# Reading an Antibody Interface on Aspartate Dehydrogenase, Change by Change

The target is a bacterial aspartate dehydrogenase, possibly a single domain of it.

Target sequence: MLNMFRKKQPVKKEYDRANQKPVLRCSICTGEQVAGFKNIHTGQWEEVMLIKNEEDLETFKRTYDLKEVAKEY

Starting antibody, heavy chain (HC) and light chain (LC) variable domains, each numbered sequentially along its own chain: VH: QVQLVQSGSELKKPGASVRISCKASGYNATKGIINWVRQAPGQGLEWMGWINLQFGQITYAQAFTGRFVFSLDTSVNTAYLQINSLEAGDTAVYYCARLNTLNTHPFDYWGQGTLVTVSS VL: QSALTQPPSASGSPGQSVTISCTGTSSDIGGNNYVSWYQQHPGSAPKLIIYEVSKRPSGVPDRFSGSKSGNTASLTVSGLQAEDEADYYCSSRVRAFVFVFGGGTKLTVL

Modelled complex:
């Protein structure tokens, strides 16, 4: 049961849009997906959220105001 | 620089409940995943699972999917471990530890530990 | 789930080197580089001393080193000192955000 006075809107978060891109890293071996940010200059990877279902992915996208998140394998 | 400060030791009877707190502070304290680790007297470290401080996602290790409950209060950057229906075998030091997701350090900051003693 | 096997004890004299093994499987030690080592003195929380198999956090002396070969990771403590007497645990990733610990090794400095 949801109580509208208890339901919080997701807190919007920032990331370094100039140097990072959102990525959904997908494991072929395990099927696991991890959402995060990759530095476009160094390739350094920041893991942010385990994605177990579509609701998790939508939560990640809403939190960072993202239209889509590219997959990487 | 992250610091994890845990609540004080607890002495409980079997069948009671206990709630241990782990307050995160410092720069970027809310970026990360808090893991719980148990260490029974004279024993090794047991990974219990994690809670994501940003999103509230929870995973329990298989052995801890029953009486153990993780929760979060984002207003005070505090993770909680609640243990219900305490048994003598729950006597242990319980640690919280932060997973550093940027540099693949599994646990770079640890709380000081909370001793829970379950005795009749 | 995989379990990581460590010898229960190890010992050495001051100035010597001691190596502690951590054996797993291809799904943990052999399959990734998320191998870490922790030092724990009595009454204290564990402290990270090695990450990514062989890297040291700032402040950890270079006499602590790590390596792996196949399914076995190794921690070597050279120039052994009295304060190195502690319990040592390895850890590895099994799945995303899921970790296991070795059983621990008590290092005694004679």
């Amino acid at each position: 049961m949801l109580n509208m006075f208890r339901k919080k809107q997701p807190v919007k978060k920032e990331y370094d849009r100039a140097n990072q891109k959102p990525v959904l890293r997908c494991s072929i071996c395990t099927g696991e997906q991890v959402a995060g940010f990759k530095n476009i200059h160094t390739g350094q990877w920041e893991e942010v959220m385990l994605i177990k279902n579509e609701e998790d992915l939508e939560t990640f996208k809403r939190t960072y105001d993202l239209k889509e998140v590219a997959k990487e394998y | 620089q992250v610091q994890l400060v845990q609540s004080g030791s607890e002495l409980k009877k079997p069948g009671a409940s206990v709630r241990i707190s782990c307050k995160a502070s410092g720069y970027n304290a809310t970026k990360g995943i808090i893991n719980w680790v148990r260490q029974a007297p004279g024993q090794g470290l047991e990974w219990m699972g994690w809670i994501n401080l940003q999103f509230g996602q929870i995973t329990y290790a298989q052995a801890f999917t029953g009486r153990f409950v993780f929760s979060l209060d984002t207003s005070v950057n505090t993770a909680y471990l609640q243990i219900n229906s305490l048994e003598a075998g729950d006597t242990a030091v319980y640690y919280c530890a932060r997973l550093n997701t940027l540099n693949t350090h599994p646990f770079d900051y640890w709380g000081q530990g909370t001793l829970v003693t379950v005795s009749s | 789930q995989s379990a990581l096997t460590q010898p229960p004890s190890a010992s050495g004299s001051p100035g010597q080197s001691v190596t502690i093994s951590c054996t797993g499987t291809s799904s943990d030690i052999g399959g990734n580089n998320y191998v870490s080592w922790y030092q724990q003195h009595p009454g204290s929380a564990p402290k990270l001393i090695i990450y990514e198999v062989s890297k040291r956090p700032s402040g950890v002396p270079d006499r602590f080193s790590g390596s792996k070969s196949g399914n076995t990771a190794s921690l070597t403590v050279s120039g052994l000192q009295a304060e190195d007497e502690a319990d040592y645990y390895c850890s590895s990733r099994v799945r995303a955000f899921v970790f296991v610990f070795g059983g621990g090794t008590k290092l005694t400095v004679l």

The structures and binding effects below are computed by a prediction model, not measured, and real binding may differ.

## HC W50F, Q54R and I58T with LC F97A

The first mutant carries three changes in the second heavy-chain loop, CDR-H2, and one in the third light-chain loop, CDR-L3. Together they are predicted to impair binding severely, so the starting antibody remains the running best. There, HC Trp50 rests on the target's Leu50, HC Gln54 hydrogen-bonds to the target's Tyr64, and HC Ile58 only grazes the target's Lys52. LC Phe97 covers the target's Val34, Glu47 and Leu50. The model cannot place the mutant reliably, so its new contacts cannot be read. Shrinking Phe97 to alanine removes a large aromatic surface, which may contribute, but four simultaneous changes leave no single culprit.

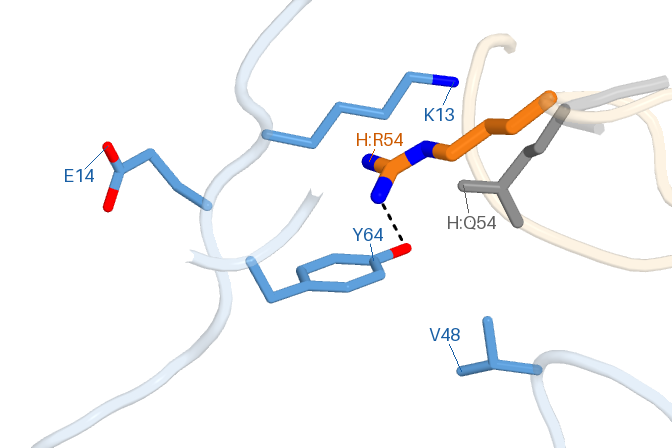
HC Q54R near the target's Lys13, Glu14, Val48 and Tyr64, with the old side chain in gray, the new one in orange and the target's residues in blue. Only one of the repeated predictions is pictured each time, with dashes for its possible hydrogen bonds; only those that persist from model to model count as bonds in the text.

## HC I58F with LC R95T

This mutant enlarges a side chain at the end of CDR-H2 and shortens one in CDR-L3. It is predicted to impair binding, and neither change is kept. HC Phe58 touches the target's Lys52 as lightly as isoleucine did. LC Arg95 lies against the target's Glu32, whereas threonine scarcely reaches it. HC Gln57 gains a contact with the target's Leu50, but this does not rescue the mutant. A likely reason is that threonine is short and uncharged where an acidic residue favors a long, positive partner, though the pair was not tested separately.

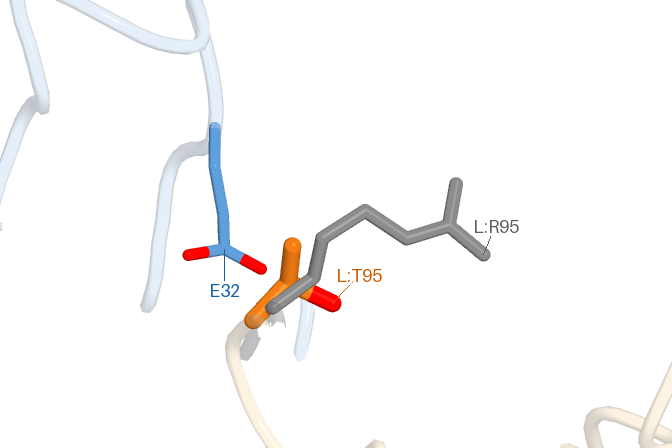
LC R95T beside the target's Glu32.

## HC L102I

HC Leu102 sits in CDR-H3, the third heavy-chain loop, against the target's Gln44 and Glu46. Replacing it with isoleucine is predicted to leave binding essentially unchanged, and the running best stays as it was. Isoleucine touches the same two target residues. The two side chains are equally greasy and nearly equal in size, which probably explains the neutral result.

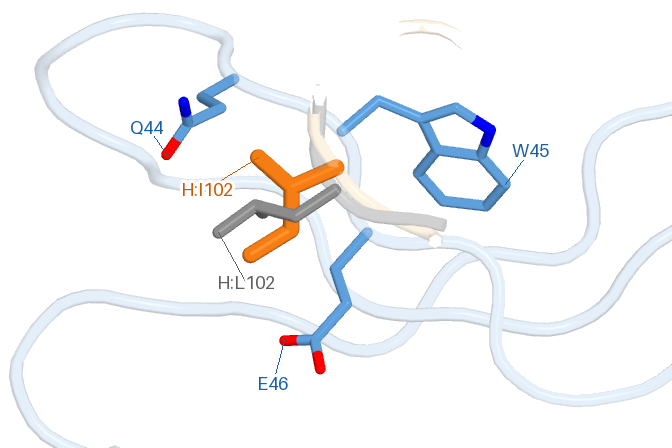
HC L102I near the target's Gln44, Trp45 and Glu46.

## HC F55S with LC R95K

One change here falls in CDR-H2 and the other in CDR-L3. The pair is predicted to impair binding severely and is dropped. In the running best, HC Phe55 covers the target's Val48, Met49, Thr59 and Thr63, while LC Arg95 lies on the target's Glu32. With the changes, the model loses confidence in how the partners fit together. Serine is small and polar, so it probably cannot replace the broad greasy surface of phenylalanine. Lysine keeps the positive charge at position 95, but its share of the loss cannot be separated.

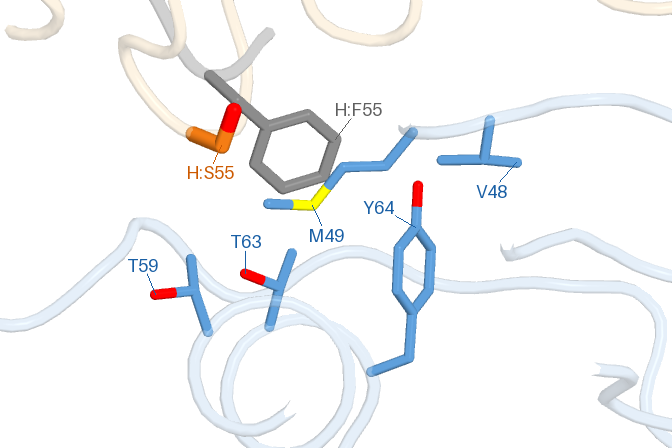
HC F55S near the target's Val48, Met49, Thr59, Thr63 and Tyr64.

## HC N52K and F55I with LC Y34R and R95Y

This mutant alters two CDR-H2 residues, one in CDR-L1 and one in CDR-L3. Binding is predicted to be severely impaired, and the running best is retained. Before the changes, the side chain of HC Asn52 hydrogen-bonds to the backbone of the target's Val48, and HC Phe55 covers the neighboring hydrophobic patch. LC Arg95 lies on the target's Glu32, while LC Tyr34 has no steady contact with the target. No dependable arrangement emerges afterward. Isoleucine is greasy but smaller than phenylalanine and not aromatic, so it may cover the patch less well; the other three changes could matter as much.

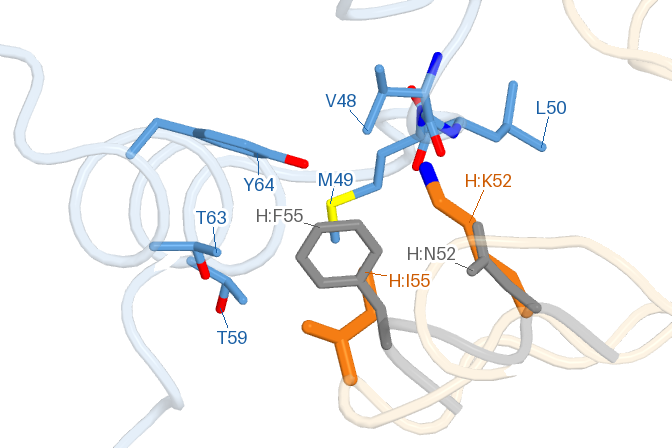
HC N52K and F55I laid onto the earlier design's pose, near the target's Val48, Met49, Leu50, Thr59, Thr63 and Tyr64.

## HC Q54L

This single change exchanges a polar CDR-H2 side chain for a greasy one. It is predicted to improve binding, and HC Leu54 enters the running best. The hydrogen bond from HC Gln54 to the target's Tyr64 disappears, and leucine instead lies against the target's Lys13. Leucine may suit the hydrocarbon stretch of that lysine, while giving up the hydrogen bond appears affordable. Because nothing else changes, the predicted gain belongs to this substitution.

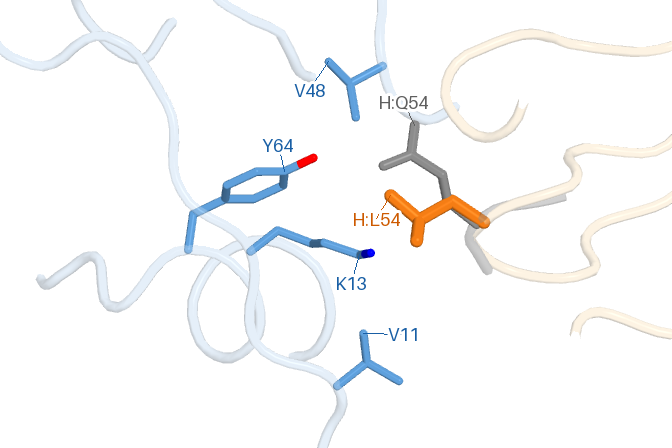
HC Q54L near the target's Val11, Lys13, Val48 and Tyr64.

## LC R93I and F97L

Both changes lie in CDR-L3. They are predicted to impair binding severely, so neither is carried forward. LC Arg93 forms a salt bridge with the target's Glu47, and LC Phe97 covers that same glutamate along with the target's Val34 and Leu50. The mutant has no pose the model trusts. Isoleucine has no charge with which to pair with Glu47, a plausible source of loss, but leucine also replaces an aromatic ring at position 97, and the two effects are not separated.

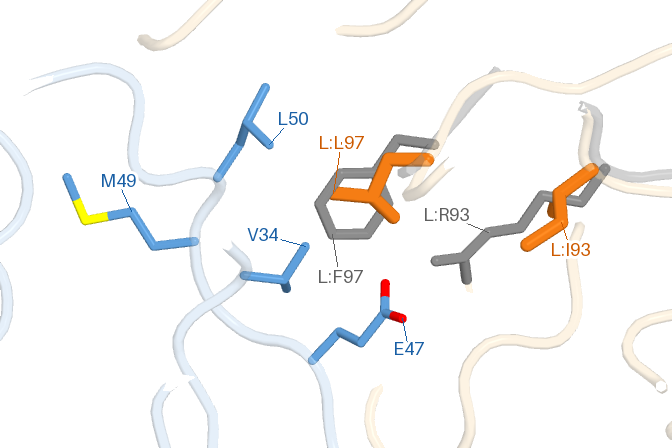
LC R93I and F97L near the target's Val34, Glu47, Met49 and Leu50.

## HC Q57I

HC Gln57, in CDR-H2, lies on the target's Met49, and its side chain hydrogen-bonds to the backbone of the target's Leu50. Changing it to isoleucine is predicted to impair binding severely, and glutamine stays. The predicted complex becomes too uncertain for its contacts to be read. Isoleucine can offer greasy surface but cannot hydrogen-bond through its side chain, which is the probable reason for the loss. As a lone change, it makes a clear case for glutamine here.

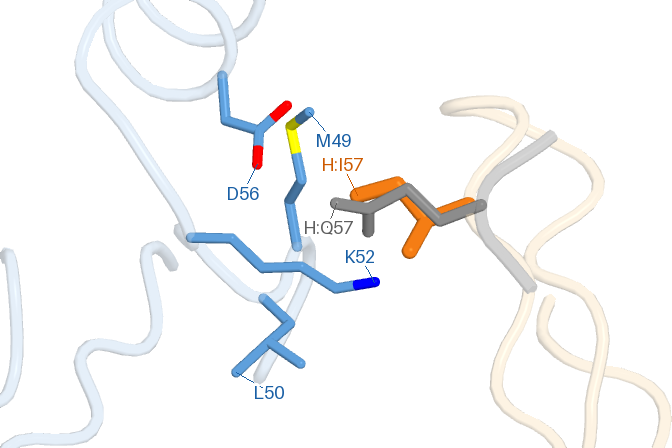
HC Q57I laid onto the earlier design's pose, near the target's Met49, Leu50, Lys52 and Asp56.

## HC F55Y and T101S with LC R93S and R95K

The four changes span CDR-H2, CDR-H3 and CDR-L3. This mutant is predicted to bind far less well, and the running best stands. In it, HC Phe55 covers the target's Val48, Met49, Thr59 and Thr63. HC Thr101 touches the target's Glu47 and shares a backbone-to-backbone hydrogen bond with it. LC Arg93 forms a salt bridge with Glu47, and LC Arg95 forms one with the target's Glu32 while also touching the target's Thr30. None of these contacts can be traced reliably in the mutant. Serine at LC 93 removes a positive charge facing an acid, a reasonable partial explanation, but the combination isolates nothing.

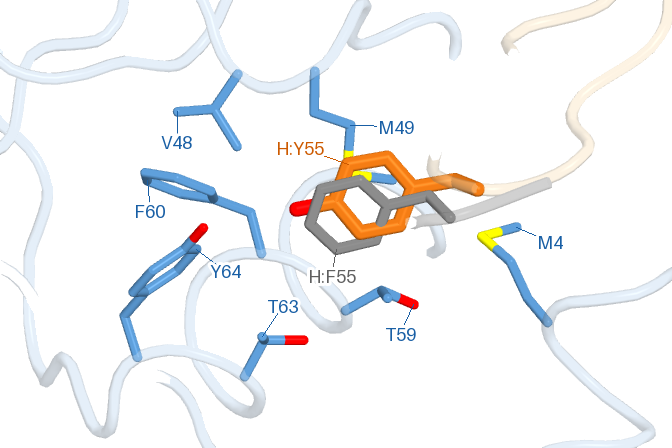
HC F55Y near the target's Met4, Val48, Met49, Thr59, Phe60, Thr63 and Tyr64.

## HC T104Q

HC Thr104, in CDR-H3, rests against the target's Glu47. Its change to glutamine is predicted to make almost no difference to binding, so threonine is kept. Glutamine holds no steady contact with the target, yet the rest of the interface evidently compensates or never relied on this touch. The simplest inference is that the contact contributes little.

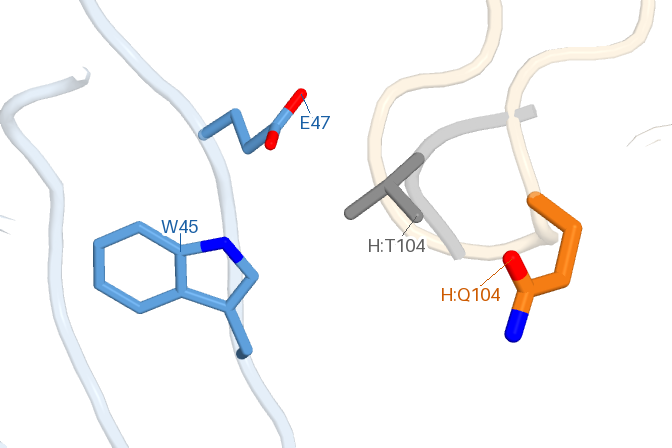
HC T104Q near the target's Trp45 and Glu47.

## HC L54W and L102W

Two leucines, one in CDR-H2 and one in CDR-H3, become tryptophans. The mutant is predicted to impair binding, and both leucines remain. HC Trp54 still lies on the target's Lys13, and HC Trp102 keeps the target's Gln44 and Glu46 while adding Trp45. On contacts alone, nothing is lost, so they do not explain the result. The much larger rings may fit at a cost that the contacts do not reveal, and which position pays it is unknown.

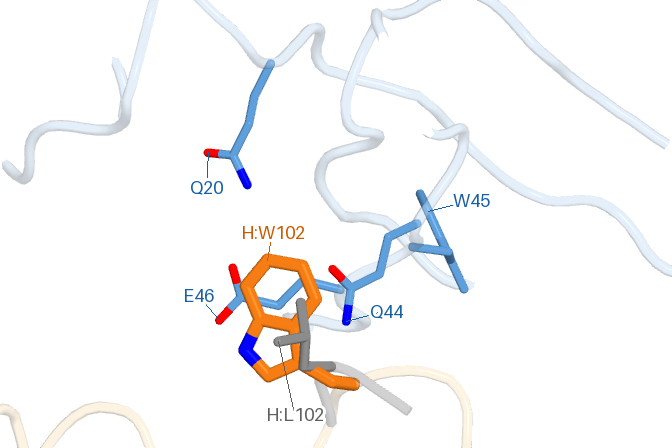
HC L102W near the target's Gln20, Gln44, Trp45 and Glu46.

## LC F97G

This change removes the CDR-L3 aromatic side chain and alters nothing else. It is predicted to impair binding severely, and phenylalanine stays in the running best. LC Phe97 covers the target's Val34, Glu47 and Leu50; with glycine, the model finds no arrangement it can support firmly. Glycine has no side chain to cover those residues, which probably accounts for the loss. Here the effect can be assigned to position 97 itself.

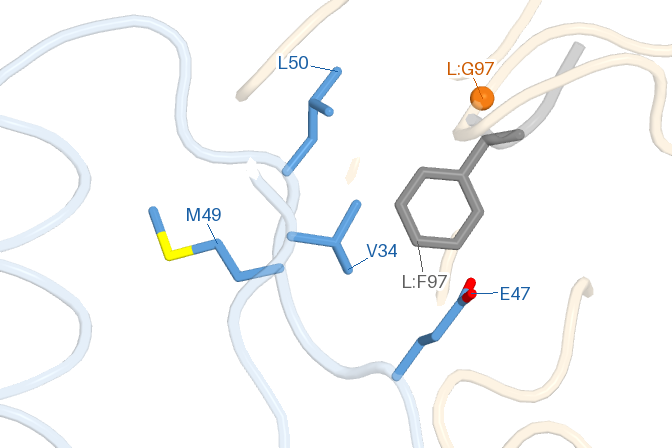
LC F97G near the target's Val34, Glu47, Met49 and Leu50.

## HC I33F and L102F

One phenylalanine enters CDR-H1 and another enters CDR-H3. The pair is predicted to improve binding, and both changes join the running best. HC Ile33 had no steady contact with the target, whereas HC Phe33 reaches the target's Val48. HC Phe102 keeps leucine's contacts with the target's Gln44 and Glu46. Elsewhere, HC His105 gains a contact and a hydrogen bond with the target's Glu47, and LC Ala96 now touches the target's Glu32. Added aromatic surface beside Val48 may help, but the gain belongs to the pair, not to either change alone.

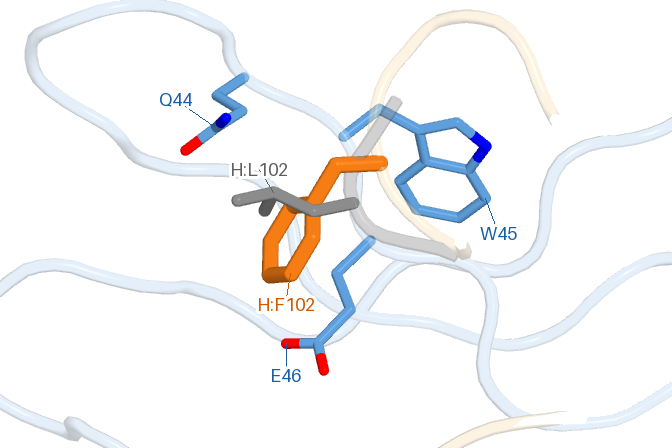
HC L102F near the target's Gln44, Trp45 and Glu46.

## HC L54F, F102Q and N103D with LC R95G

This mutant changes one CDR-H2 residue, two neighbors in CDR-H3 and one CDR-L3 residue. It is predicted to impair binding severely, and all four changes are discarded. HC Phe54 keeps the target's Lys13 and adds Val11 and Thr63. HC Gln102 retains the target's Glu46 but loses Gln44. HC Asp103 gives up a backbone-to-backbone hydrogen bond with the target's Trp45 and touches Gln44 instead. LC Gly95 loses arginine's salt bridge with the target's Glu32 and barely meets that residue. Losing a positive charge opposite an acid is a likely contributor, though not an isolated one.

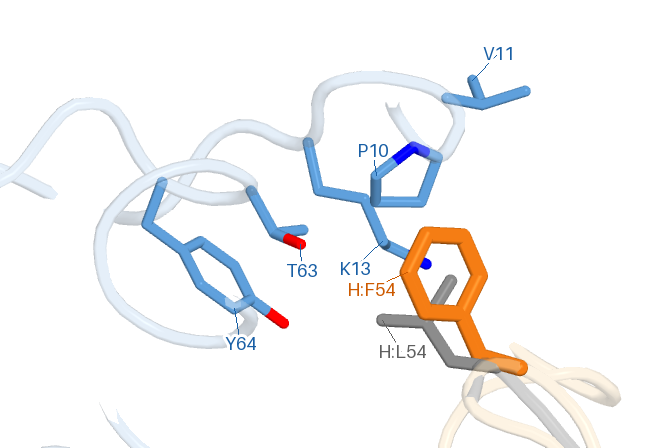
HC L54F near the target's Pro10, Val11, Lys13, Thr63 and Tyr64.

## HC T101S with LC R95L

A small CDR-H3 change accompanies the replacement of a charged CDR-L3 residue. Binding is predicted to be impaired, and the running best is unchanged. HC Ser101 preserves the backbone-to-backbone hydrogen bond with the target's Glu47. LC Leu95 still touches the target's Glu32 but cannot form arginine's salt bridge, which may explain part of the loss. HC Asn103, although not altered, also loses its backbone hydrogen bond with the target's Trp45, so the cause remains shared.

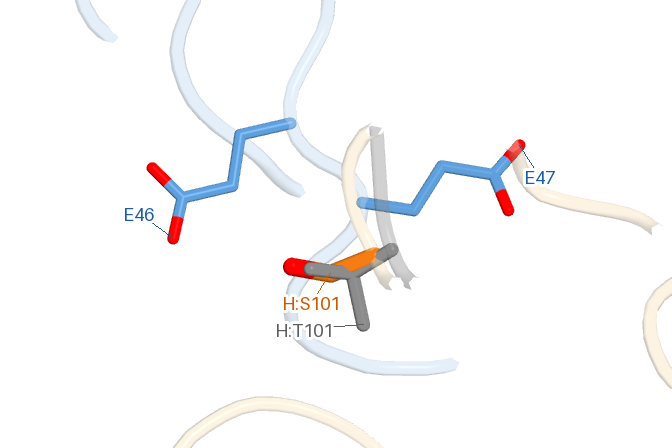
HC T101S near the target's Glu46 and Glu47.

## HC W50I, T104S and H105S with LC F97Y

Here one change lies in CDR-H2, two lie in CDR-H3 and one lies in CDR-L3. Together they are predicted to improve binding, and all four enter the running best. HC Ile50 loses tryptophan's contact with the target's Leu50. HC Ser104 only brushes the target's Glu47, and HC Ser105 gives up histidine's contact and hydrogen bond there. LC Tyr97 keeps phenylalanine's contacts with the target's Val34, Glu47 and Leu50, and adds a hydrogen bond to Glu47. LC Arg95 gains a contact with the target's Thr30 but loses its salt bridge with Glu32. Tyrosine's combination of aromatic ring and polar hydroxyl may offset some losses, but the credit belongs to the group.

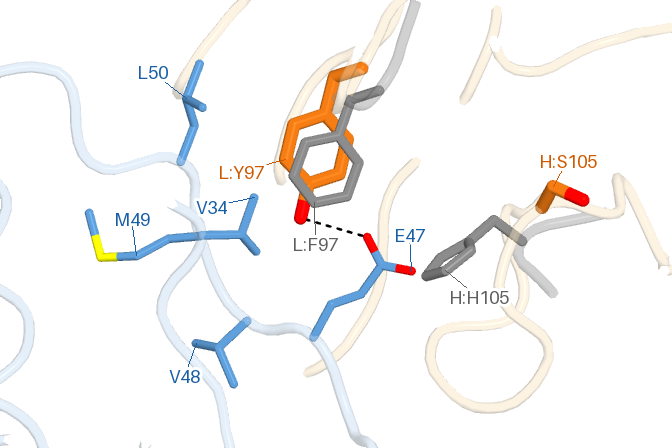
HC H105S and LC F97Y near the target's Val34, Glu47, Val48, Met49 and Leu50.

## HC F55S with LC Y97I

This mutant replaces an aromatic residue in CDR-H2 and another in CDR-L3. It is predicted to impair binding severely, and both aromatics remain. HC Phe55 covers the target's Val48, Met49, Thr59 and Thr63; LC Tyr97 covers Val34, Glu47 and Leu50 and hydrogen-bonds to Glu47. The model no longer settles on a credible complex. Losing two aromatic side chains probably leaves much of the surface poorly covered, but the two losses cannot be weighed separately.

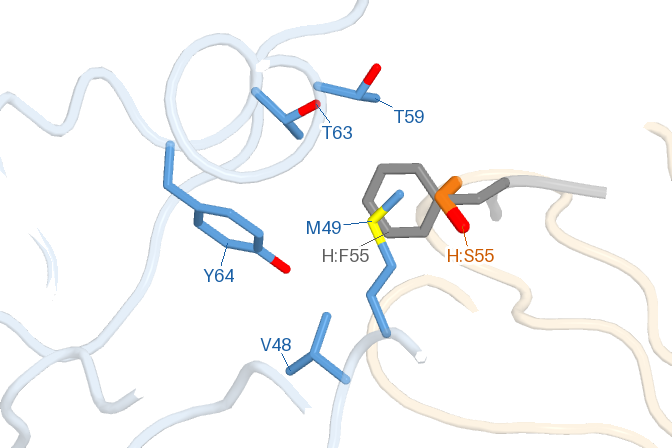
HC F55S near the target's Val48, Met49, Thr59, Thr63 and Tyr64.

## The overall best design

The overall best is the antibody carrying HC I33F, W50I, Q54L, L102F, T104S and H105S with LC F97Y. It is predicted to bind far better than the starting antibody.

Final antibody sequence: VH: QVQLVQSGSELKKPGASVRISCKASGYNATKGFINWVRQAPGQGLEWMGIINLLFGQITYAQAFTGRFVFSLDTSVNTAYLQINSLEAGDTAVYYCARLNTFNSSPFDYWGQGTLVTVSS VL: QSALTQPPSASGSPGQSVTISCTGTSSDIGGNNYVSWYQQHPGSAPKLIIYEVSKRPSGVPDRFSGSKSGNTASLTVSGLQAEDEADYYCSSRVRAYVFVFGGGTKLTVL

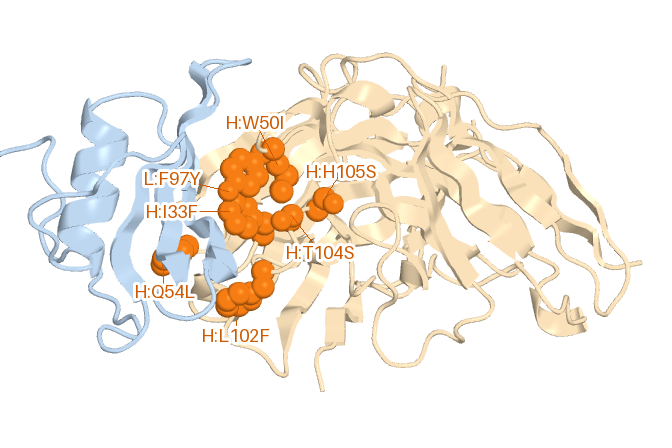
The whole final complex, with the target in pale blue, the antibody in pale orange and the side chains that differ from the start shown as orange spheres.

## What this target wants from a binder

The predictions favor aromatic side chains at two positions. HC 55 faces the target's Val48, Met49, Thr59 and Thr63, and phenylalanine is the residue to keep: serine, isoleucine and tyrosine all appear in severely impaired mutants, though never alone. At LC 97, glycine alone is severely harmful, and alanine, leucine and isoleucine fail in company. Phenylalanine works there, and tyrosine belongs to an improving group.

The target's acidic residues favor positive partners. LC Arg93 pairs with Glu47, and its neutral replacements occur only in severely impaired mutants. LC Arg95 lies near Glu32, and every replacement tried, including lysine, accompanies a loss; none was tested alone. HC Lys31 forms a salt bridge with Glu46 in the final model, but it was never varied.

HC 57 needs a side chain that can both touch Met49 and hydrogen-bond to the backbone of Leu50. Glutamine does so, and isoleucine alone is severely harmful. HC 54 favors leucine against Lys13, while arginine, tryptophan and phenylalanine appear only in losing combinations. HC 102 accepts leucine or isoleucine equally, and phenylalanine occurs in an improving pair; tryptophan and glutamine occur in losing mutants.

Other positions look more forgiving. HC 104 tolerates glutamine, and the contact of HC Trp50 with Leu50 is dispensable in at least one improving combination. The predictions therefore favor protecting the aromatic, charged and hydrogen-bonding anchors first, and avoiding small side chains at the aromatic sites, neutral ones opposite the acids, and added bulk justified only by extra contacts.